Designing a minibinder against a DUF4375 domain protein

One arginine stood out among the many aspartates and glutamates of this binding site. It belonged to the target, a DUF4375 domain-containing protein from Actinomycetes, and facing it was an 81-residue minibinder. All structures here were computed, and each change in binding reflects a model's assessment of the predicted interface rather than a measurement.

Target sequence: MSDAYSPVPELNLLREFDAGLDDYFSQGFELSEYGDSRGVDTWSDDPEFLGRFRVFANANGSGSLYAIWRVDDREDLADLPIVAFGDEGGVHLAARDLRALFQLLACDRYVYVFHEGLSLSDEERDRAKGRGSGEANRRYVTWLKQHFGLDPAEDPDDIVLAAEEEYAERFVAWMDRYVEDFAKDYEELTAP

Starting binder: LPRVKLDAEVDPELSEDENMRAVYREMRRQRLGIDPDDDEDVGEDFSFAEVDFESDDDYLYVLRLRFLYRLRLYFLRKAQQ

The predicted pose of the binder on its target:
Amino acid sequence: MSDAYSPVPELNLLREFDAGLDDYFSQGFELSEYGDSRGVDTWSDDPEFLGRFRVFANANGSGSLYAIWRVDDREDLADLPIVAFGDEGGVHLAARDLRALFQLLACDRYVYVFHEGLSLSDEERDRAKGRGSGEANRRYVTWLKQHFGLDPAEDPDDIVLAAEEEYAERFVAWMDRYVEDFAKDYEELTAP
Amino acid sequence: LPRVKLDAEVDPELSEDENMRAVYREMRRQRLGIDPDDDEDVGEDFSFAEVDFESDDDYLYVLRLRFLYRLRLYFLRKAQQ
Repeated sequence: MSDAYSPVPELNLLREFDAGLDDYFSQGFELSEYGDSRGVDTWSDDPEFLGRFRVFANANGSGSLYAIWRVDDREDLADLPIVAFGDEGGVHLAARDLRALFQLLACDRYVYVFHEGLSLSDEERDRAKGRGSGEANRRYVTWLKQHFGLDPAEDPDDIVLAAEEEYAERFVAWMDRYVEDFAKDYEELTAP
Repeated sequence: LPRVKLDAEVDPELSEDENMRAVYREMRRQRLGIDPDDDEDVGEDFSFAEVDFESDDDYLYVLRLRFLYRLRLYFLRKAQQ
């Protein structure tokens, strides 16, 4: 059995942190077997398509997934964009890289992957219902600062929007090669 | 799920509170048929955080519209630079 959870050192550090917890440090987030293609293959079974994703986590409690998108062949997998695959459809940029995703997770918002986009639960409503910012999350925020020098995002929606700005055009064009009407649907959502 | 579309115009000059008010009015227009220009229940003292949604479906609908609104607003503000 391999001693490393993944070939991505940053994910291995997160795995070690998570192993010491018995609760979610970010709502619905749970590391899974690295490199699983389950959930991605519902979009296309083309080996080239499947080979460009590395699934590593459940993004929420309903079965949405986070994956590294190998937009190119760079060696540093932590520097690649992160996408979220929705359990009922939808696939969207979540973060420009793994460190940005880690900052999003620190905000402890429930992630919804809709056809329209990746949406976050409302912070005040979560607080009123006793969700978010519990002890596991506070330990995670401390750990994130200690190991990466990072803080929770000030506005977690900006993490998603920055990923869209940097990668959406390339992602949409690439997905459209494998998924019918992907570019058309995206243009309809983003038209002024 | 049926797709949600944002049919309202996005105004980059609005504050975040004004944007959230517009998003909530648009949800009510789409789901209840209420004219957003005449929506007396969603006035200038509107607070999204204080809304008591009748169902989770309405809350999730607002979240879907909010994402679309923020995405369009983000790119409109970038285009103005």

That arginine was the target's Arg125, and the binder's Phe53 and Tyr59 lay against it. The binder's second helix ran across the target's strand residues Tyr112 and Phe114 toward an acidic stretch from Asp155 to Glu165, while its N-terminal loop met the target's His115 and Glu116. Each trial mutated the working design, the best binder up to that point.

Trial 1. E50A in a loop, with F67R and L71R in the second helix, greatly improved predicted binding. Phe67 had rested on the target's Glu116, Gly117 and Leu118, and Leu71 on Leu161. Arg67 stayed against Gly117 and hydrogen-bonded to the Leu118 backbone, Arg71 lay along Leu161 and Thr190, and both formed salt bridges with Glu164. Position 50 had no lasting contact in either form. Arginine probably suited this surface because its long stem can cover nonpolar groups while its tip reaches an acid, though no single mutation could be credited. All three entered the working design.

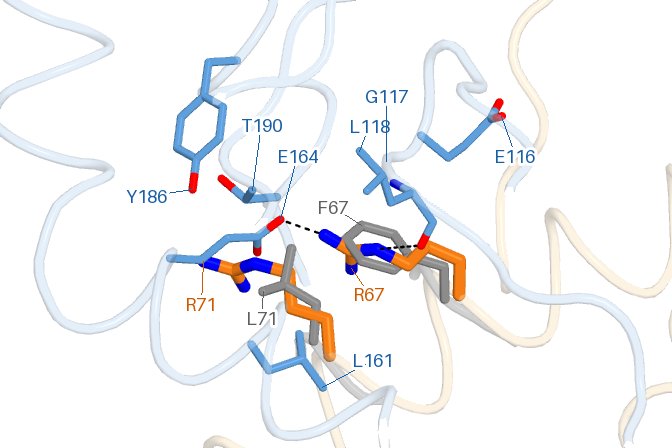
F67R and L71R near the target's Gly117, Leu118, Leu161, Glu164 and Thr190, with old side chains in gray, new ones in orange and target residues in blue. Throughout, dashed lines are the polar contacts of just the one model drawn; the discussion ignores those that don't recur across predictions.

Trial 2. R3I, in the N-terminal loop, left predicted binding essentially unchanged. Arg3 had touched the target's His115 and paired with Glu188, whereas isoleucine settled against Glu188 and Leu189. Nonpolar contact may have made up for the lost salt bridge. The working design kept Arg3.

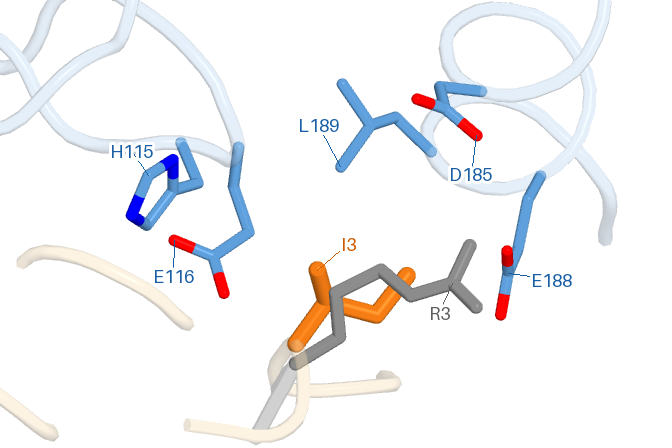
R3I beside the target's His115, Glu188 and Leu189.

Trial 3. R64Q, in the second helix, was expected to reduce affinity. Arg64 had lain across the target's Phe114 and Glu116, forming a salt bridge with the latter. Glutamine still touched Phe114 but offered Glu116 only a neutral hydrogen bond, and the binder's neighboring Leu63 lost its contacts with Phe114 and Ser119. Arginine's charge and reach apparently helped seat this part of the helix, and it was retained.

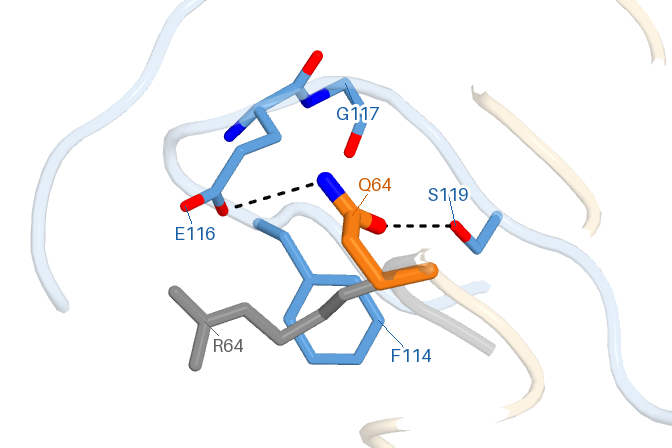
R64Q with the target's Phe114, Glu116 and Ser119.

Trial 4. With F48Q in a loop and R70K and R72M in the second helix, predicted binding was reduced. Phe48 had leaned on the target's Asp122, which glutamine only grazed. Arg70 had bridged to Asp155, Asp157 and Asp158, and lysine let go of Asp158, perhaps because its compact charged tip spans an acidic cluster less well. Met72 reached Pro192, which Arg72 had merely brushed. Either loss could have mattered, and the set was dropped.

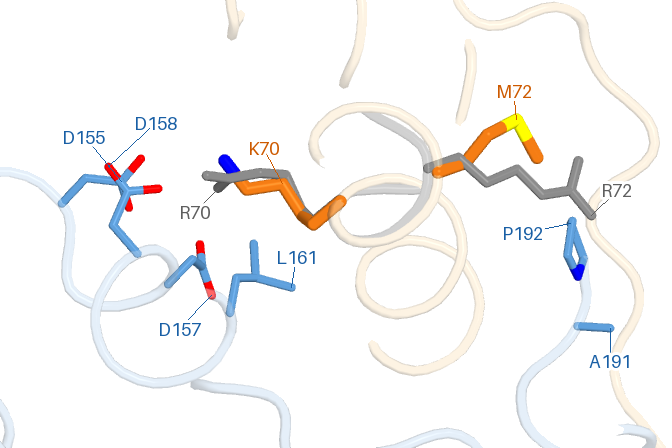
R70K and R72M near the target's Asp155, Asp157, Asp158 and Pro192.

Trial 5. L14A made no real difference to predicted binding. Neither side chain at this loop position had a lasting contact with the target, so trimming it removed nothing from the interface. Leu14 stayed.

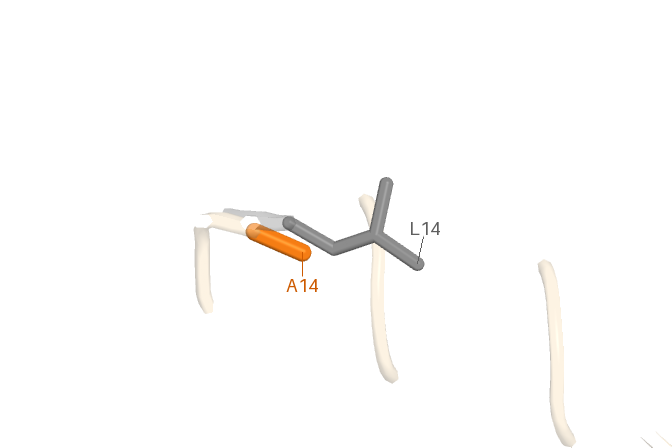
L14A, with no target residue close enough to be drawn.

Trial 6. R66Y, in the second helix, was expected to enhance affinity. Arg66 had sat close to the target's Arg109, putting positive charges side by side. Tyrosine removed that pairing and only skimmed Asp157. The gain therefore seemed to come from relieving repulsion, especially since a few contacts elsewhere disappeared. Even on an acidic target, the local charge deserved attention. Tyr66 joined the working design.

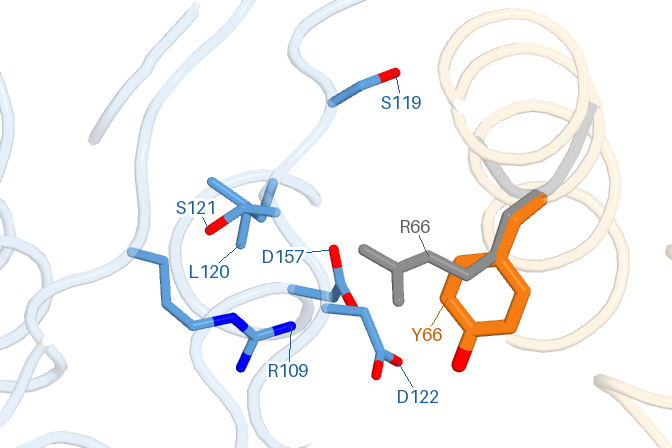
R66Y with the target's Arg109 and Asp157.

Trial 7. After D7E, predicted binding was about the same. This loop position kept its negative charge and made no persistent contact with the target before or after. The binder's Arg70 and Tyr74 picked up contacts along the acidic stretch, without evident benefit, and the mutation was not kept.

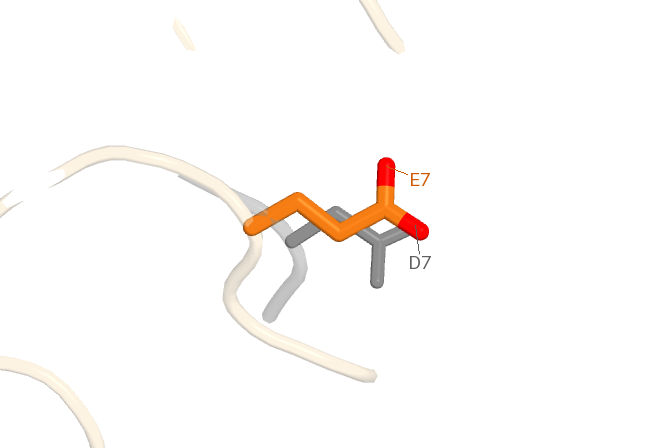
D7E, with no target residue near enough to appear.

Trial 8. The loop mutation F53L was expected to hurt binding. Phe53 had pressed against the target's Arg125, which leucine scarcely reached, and the binder's Ala49 also lost its side-on contact with that arginine. A flat aromatic ring can lie against an arginine and attract its positive charge, so the smaller, branched leucine was probably a poor substitute. Phe53 remained.

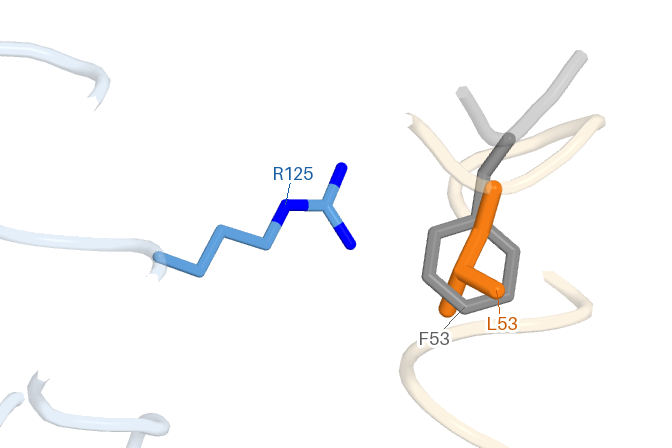
F53L next to the target's Arg125.

Trial 9. V51Y in a loop, together with Y59F and R71S in the second helix, sharply reduced predicted binding. Position 51 kept its backbone hydrogen bond to the target's Arg125. Phe59 still touched Arg125 but lacked the hydroxyl that had bonded to the Asp122 backbone. Ser71 gave up Thr190 and the Glu164 salt bridge, and hardly reached Leu161. Farther off, the binder's Arg3 lost His115 and Glu188. The helix mutations looked the likelier causes, although neither was tested alone, and all three were discarded.

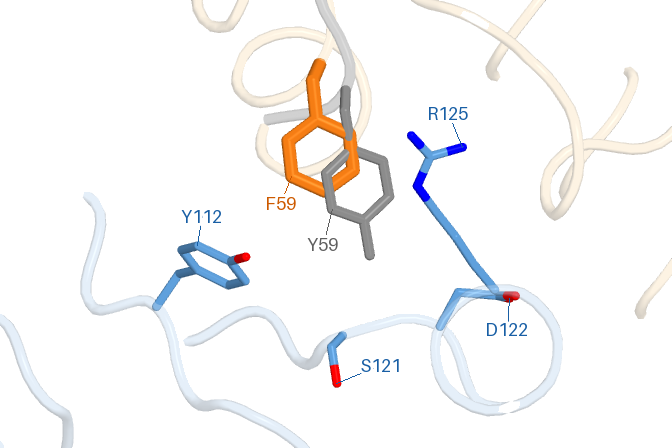
Y59F with the target's Asp122 and Arg125.

Trial 10. R3E and A49L in the loops, plus L63F in the second helix, were expected to reduce affinity greatly. Arg3 had formed salt bridges with the target's Asp185 and Glu188, whereas glutamate put a like charge beside Glu188. Leu49 kept Arg125 but lost the Glu124 contact that alanine had made. Phe63 left leucine's place on Tyr112 for Phe114 and Asp122, and the binder's Tyr59 lost its hydrogen bond to Asp122. Since isoleucine had been tolerated at position 3, any harm there more plausibly came from repulsion than from losing arginine. The working design stood.

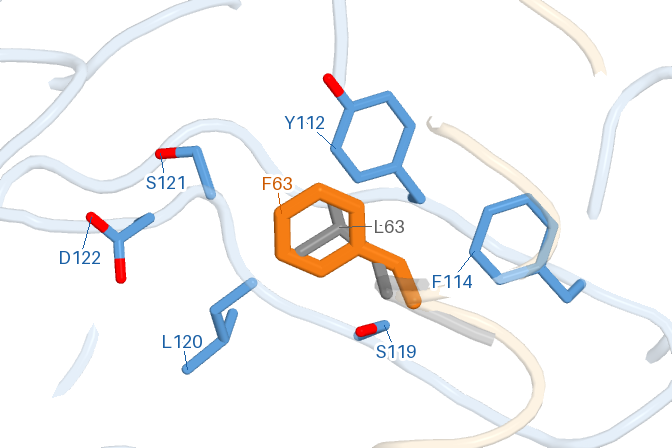
L63F among the target's Tyr112, Phe114, Ser119 and Asp122.

Trial 11. R67Q, in the second helix, left predicted binding about where it was. Glutamine lay against the target's Gly117 and Ser119, giving up arginine's hydrogen bond to Leu118 and salt bridge to Glu164, while the binder's Arg71 gained a hydrogen bond to Tyr186. A positive charge at position 67 thus appeared dispensable, at least with Arg71 present. Arg67 was nonetheless carried forward.

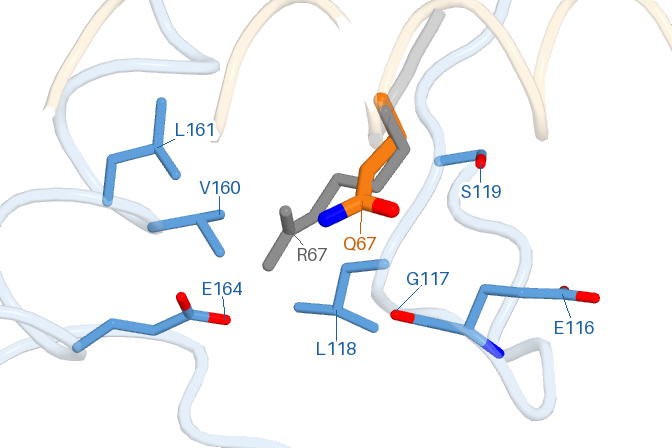
R67Q near the target's Gly117, Leu118, Ser119 and Glu164.

Trial 12. The loop mutation F48L was expected neither to help nor to hurt. Leucine no longer lay against the target's Arg125 as phenylalanine had, but it preserved the backbone hydrogen bond to that residue and the contact with Asp122. Unlike position 53, this one seemed not to need a ring. Phe48 stayed in place.

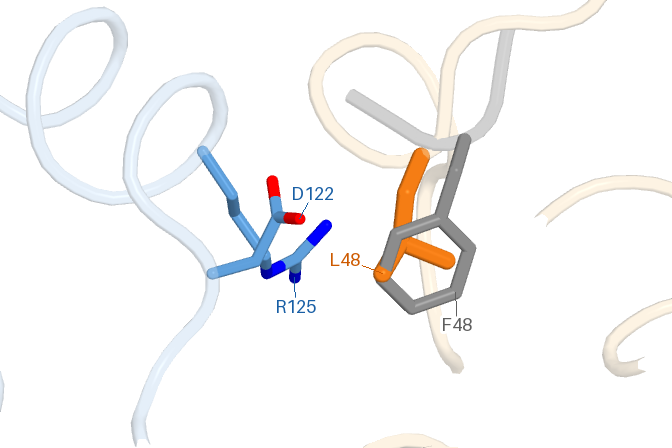
F48L beside the target's Asp122 and Arg125.

Trial 13. Combining L60F, R70Y and Y74H, all in the second helix, reduced predicted binding. Phe60 kept leucine's contacts with the target's Tyr112 and Phe114, and His74 kept tyrosine's with Leu161 and Glu165. The clearest change was at position 70, where salt bridges to Asp155 and Asp158 became neutral hydrogen bonds. The binder's Arg67 and Arg71 also shifted partners. Lost charge beside the aspartates was a plausible but unproven cause, and none of the mutations was kept.

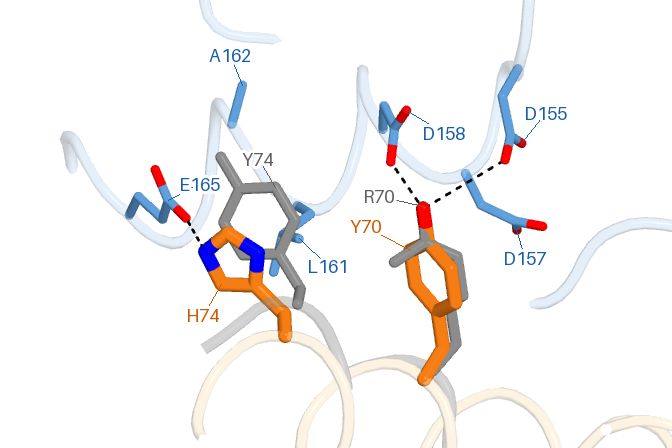
R70Y and Y74H with the target's Asp155, Asp158, Leu161 and Glu165.

Trial 14. With F75A, late in the second helix, predicted binding was effectively unchanged. Phe75 had touched the target's Glu165, and alanine made no lasting contact. The binder's Arg67 traded Glu164 for Asp157 at no evident cost. A ring resting on an acidic residue apparently contributed little here, but the working design was left as it was.

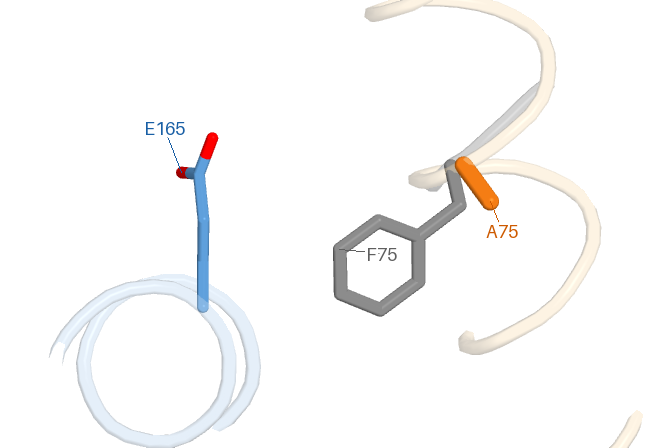
F75A near the target's Glu165.

Trial 15. F48M and F53A in the loop, with Y74F in the second helix, were expected to hurt binding. Met48 kept the target's Asp122 but lost Arg125, and Ala53 made only glancing contact where the ring had been. Phe74 lay on Leu161, Ala162 and Glu165 without tyrosine's hydrogen bond to Glu165. A new salt bridge from the binder's Asp56 to Arg125 did not rescue the variant. The result fitted the earlier cost of replacing Phe53, though the other mutations may have contributed. The set was rejected.

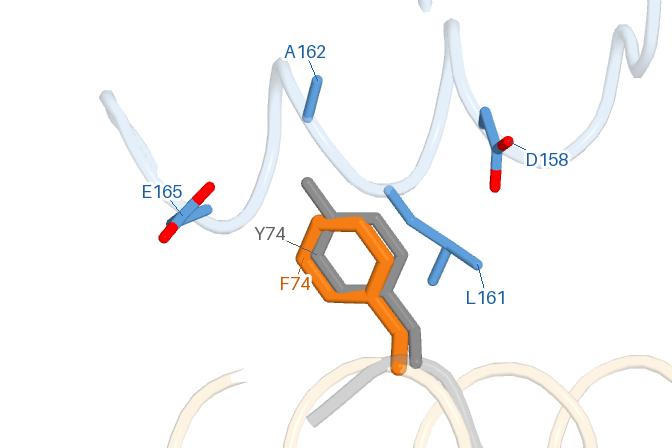
Y74F with the target's Leu161, Ala162 and Glu165.

Trial 16. When A49Y in the loop was joined by R64M and K78H in the second helix, predicted binding fell steeply. Tyr49 still touched the target's Glu124 and Arg125 but lost alanine's backbone hydrogen bond to Arg125. Met64 covered Phe114 and Glu116 without arginine's salt bridge, and His78 lost lysine's salt bridge to Glu165. As with glutamine at position 64, contact without charge seemed insufficient, although the blame could not be divided. Nothing was carried forward.

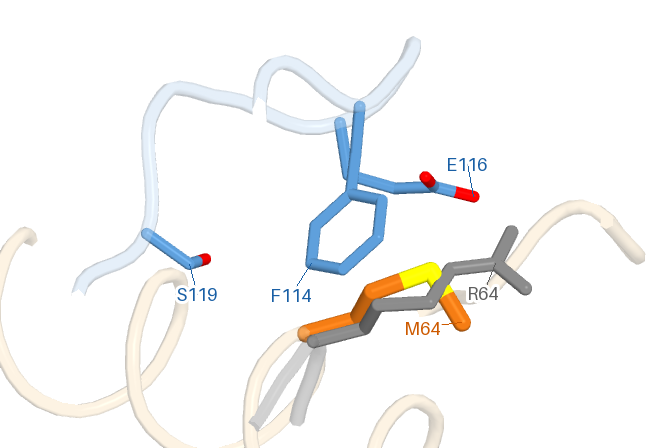
R64M against the target's Phe114 and Glu116.

Trial 17. F48R and A49W in the loop, with R72Y in the second helix, were expected to reduce affinity. Phe48 and Ala49 had both hydrogen-bonded through their backbones to the target's Arg125. Arg48 made no lasting contact, Trp49 only brushed Asp122, and Tyr72 lost arginine's contact with Pro192. Added bulk, or a positive charge near Arg125, may have pushed the loop away. These mutations were also set aside.

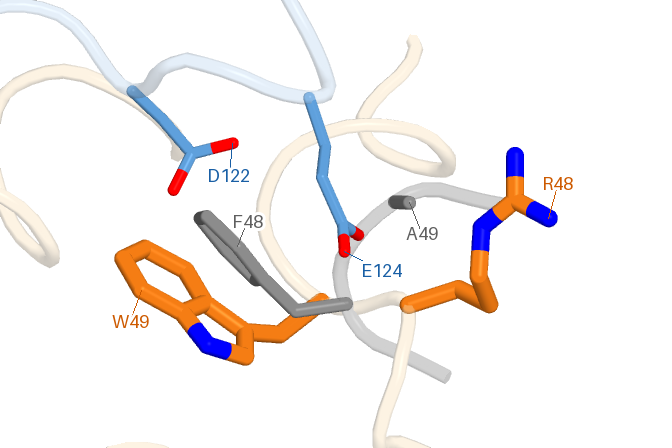
A49W and F48R near the target's Asp122 and Glu124, with the old binder laid onto the new pose.

The best design overall was the one from trial 6, carrying E50A, R66Y, F67R and L71R. Its predicted binding was greatly improved over the start, and its interface was modelled with confidence.

Final binder: LPRVKLDAEVDPELSEDENMRAVYREMRRQRLGIDPDDDEDVGEDFSFAAVDFESDDDYLYVLRLYRLYRRRLYFLRKAQQ

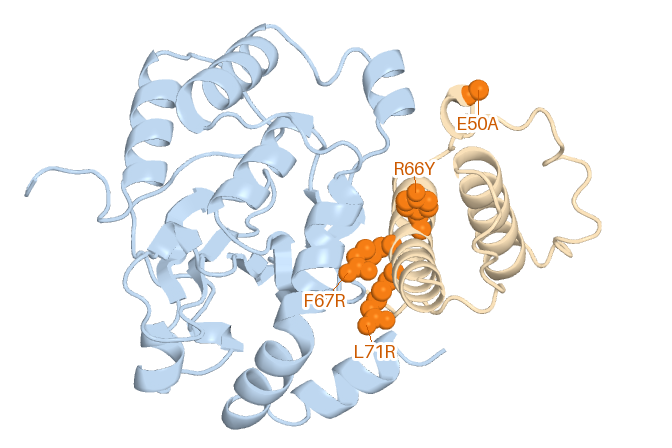
The whole final complex, with the target in pale blue, the binder in pale orange and the side chains that differ from the start as orange spheres.

The predictions favored a binder that matched the target's charges locally. The clearest single-mutation evidence supported arginine at binder position 64 against the target's Phe114 and Glu116, an aromatic ring at 53 against Arg125, and neutral tyrosine over arginine at 66 near Arg109. Combined mutations suggested, less firmly, arginine at 70 for Asp155 and Asp158, arginine at 71 for Leu161 and Glu164, a hydrogen-bonding tyrosine at 59, leucine at 63 on Tyr112, and a small residue at 49 with its backbone close to Arg125. There was room for isoleucine at 3, leucine at 48, glutamine at 67 and alanine at 75, and positions 7 and 14 lay off the interface. The predictions argued against placing like charges beside the target's Arg109 or Glu188, crowding the loop around Arg125, or neutralizing the binder's Arg64, Arg70 and Arg71.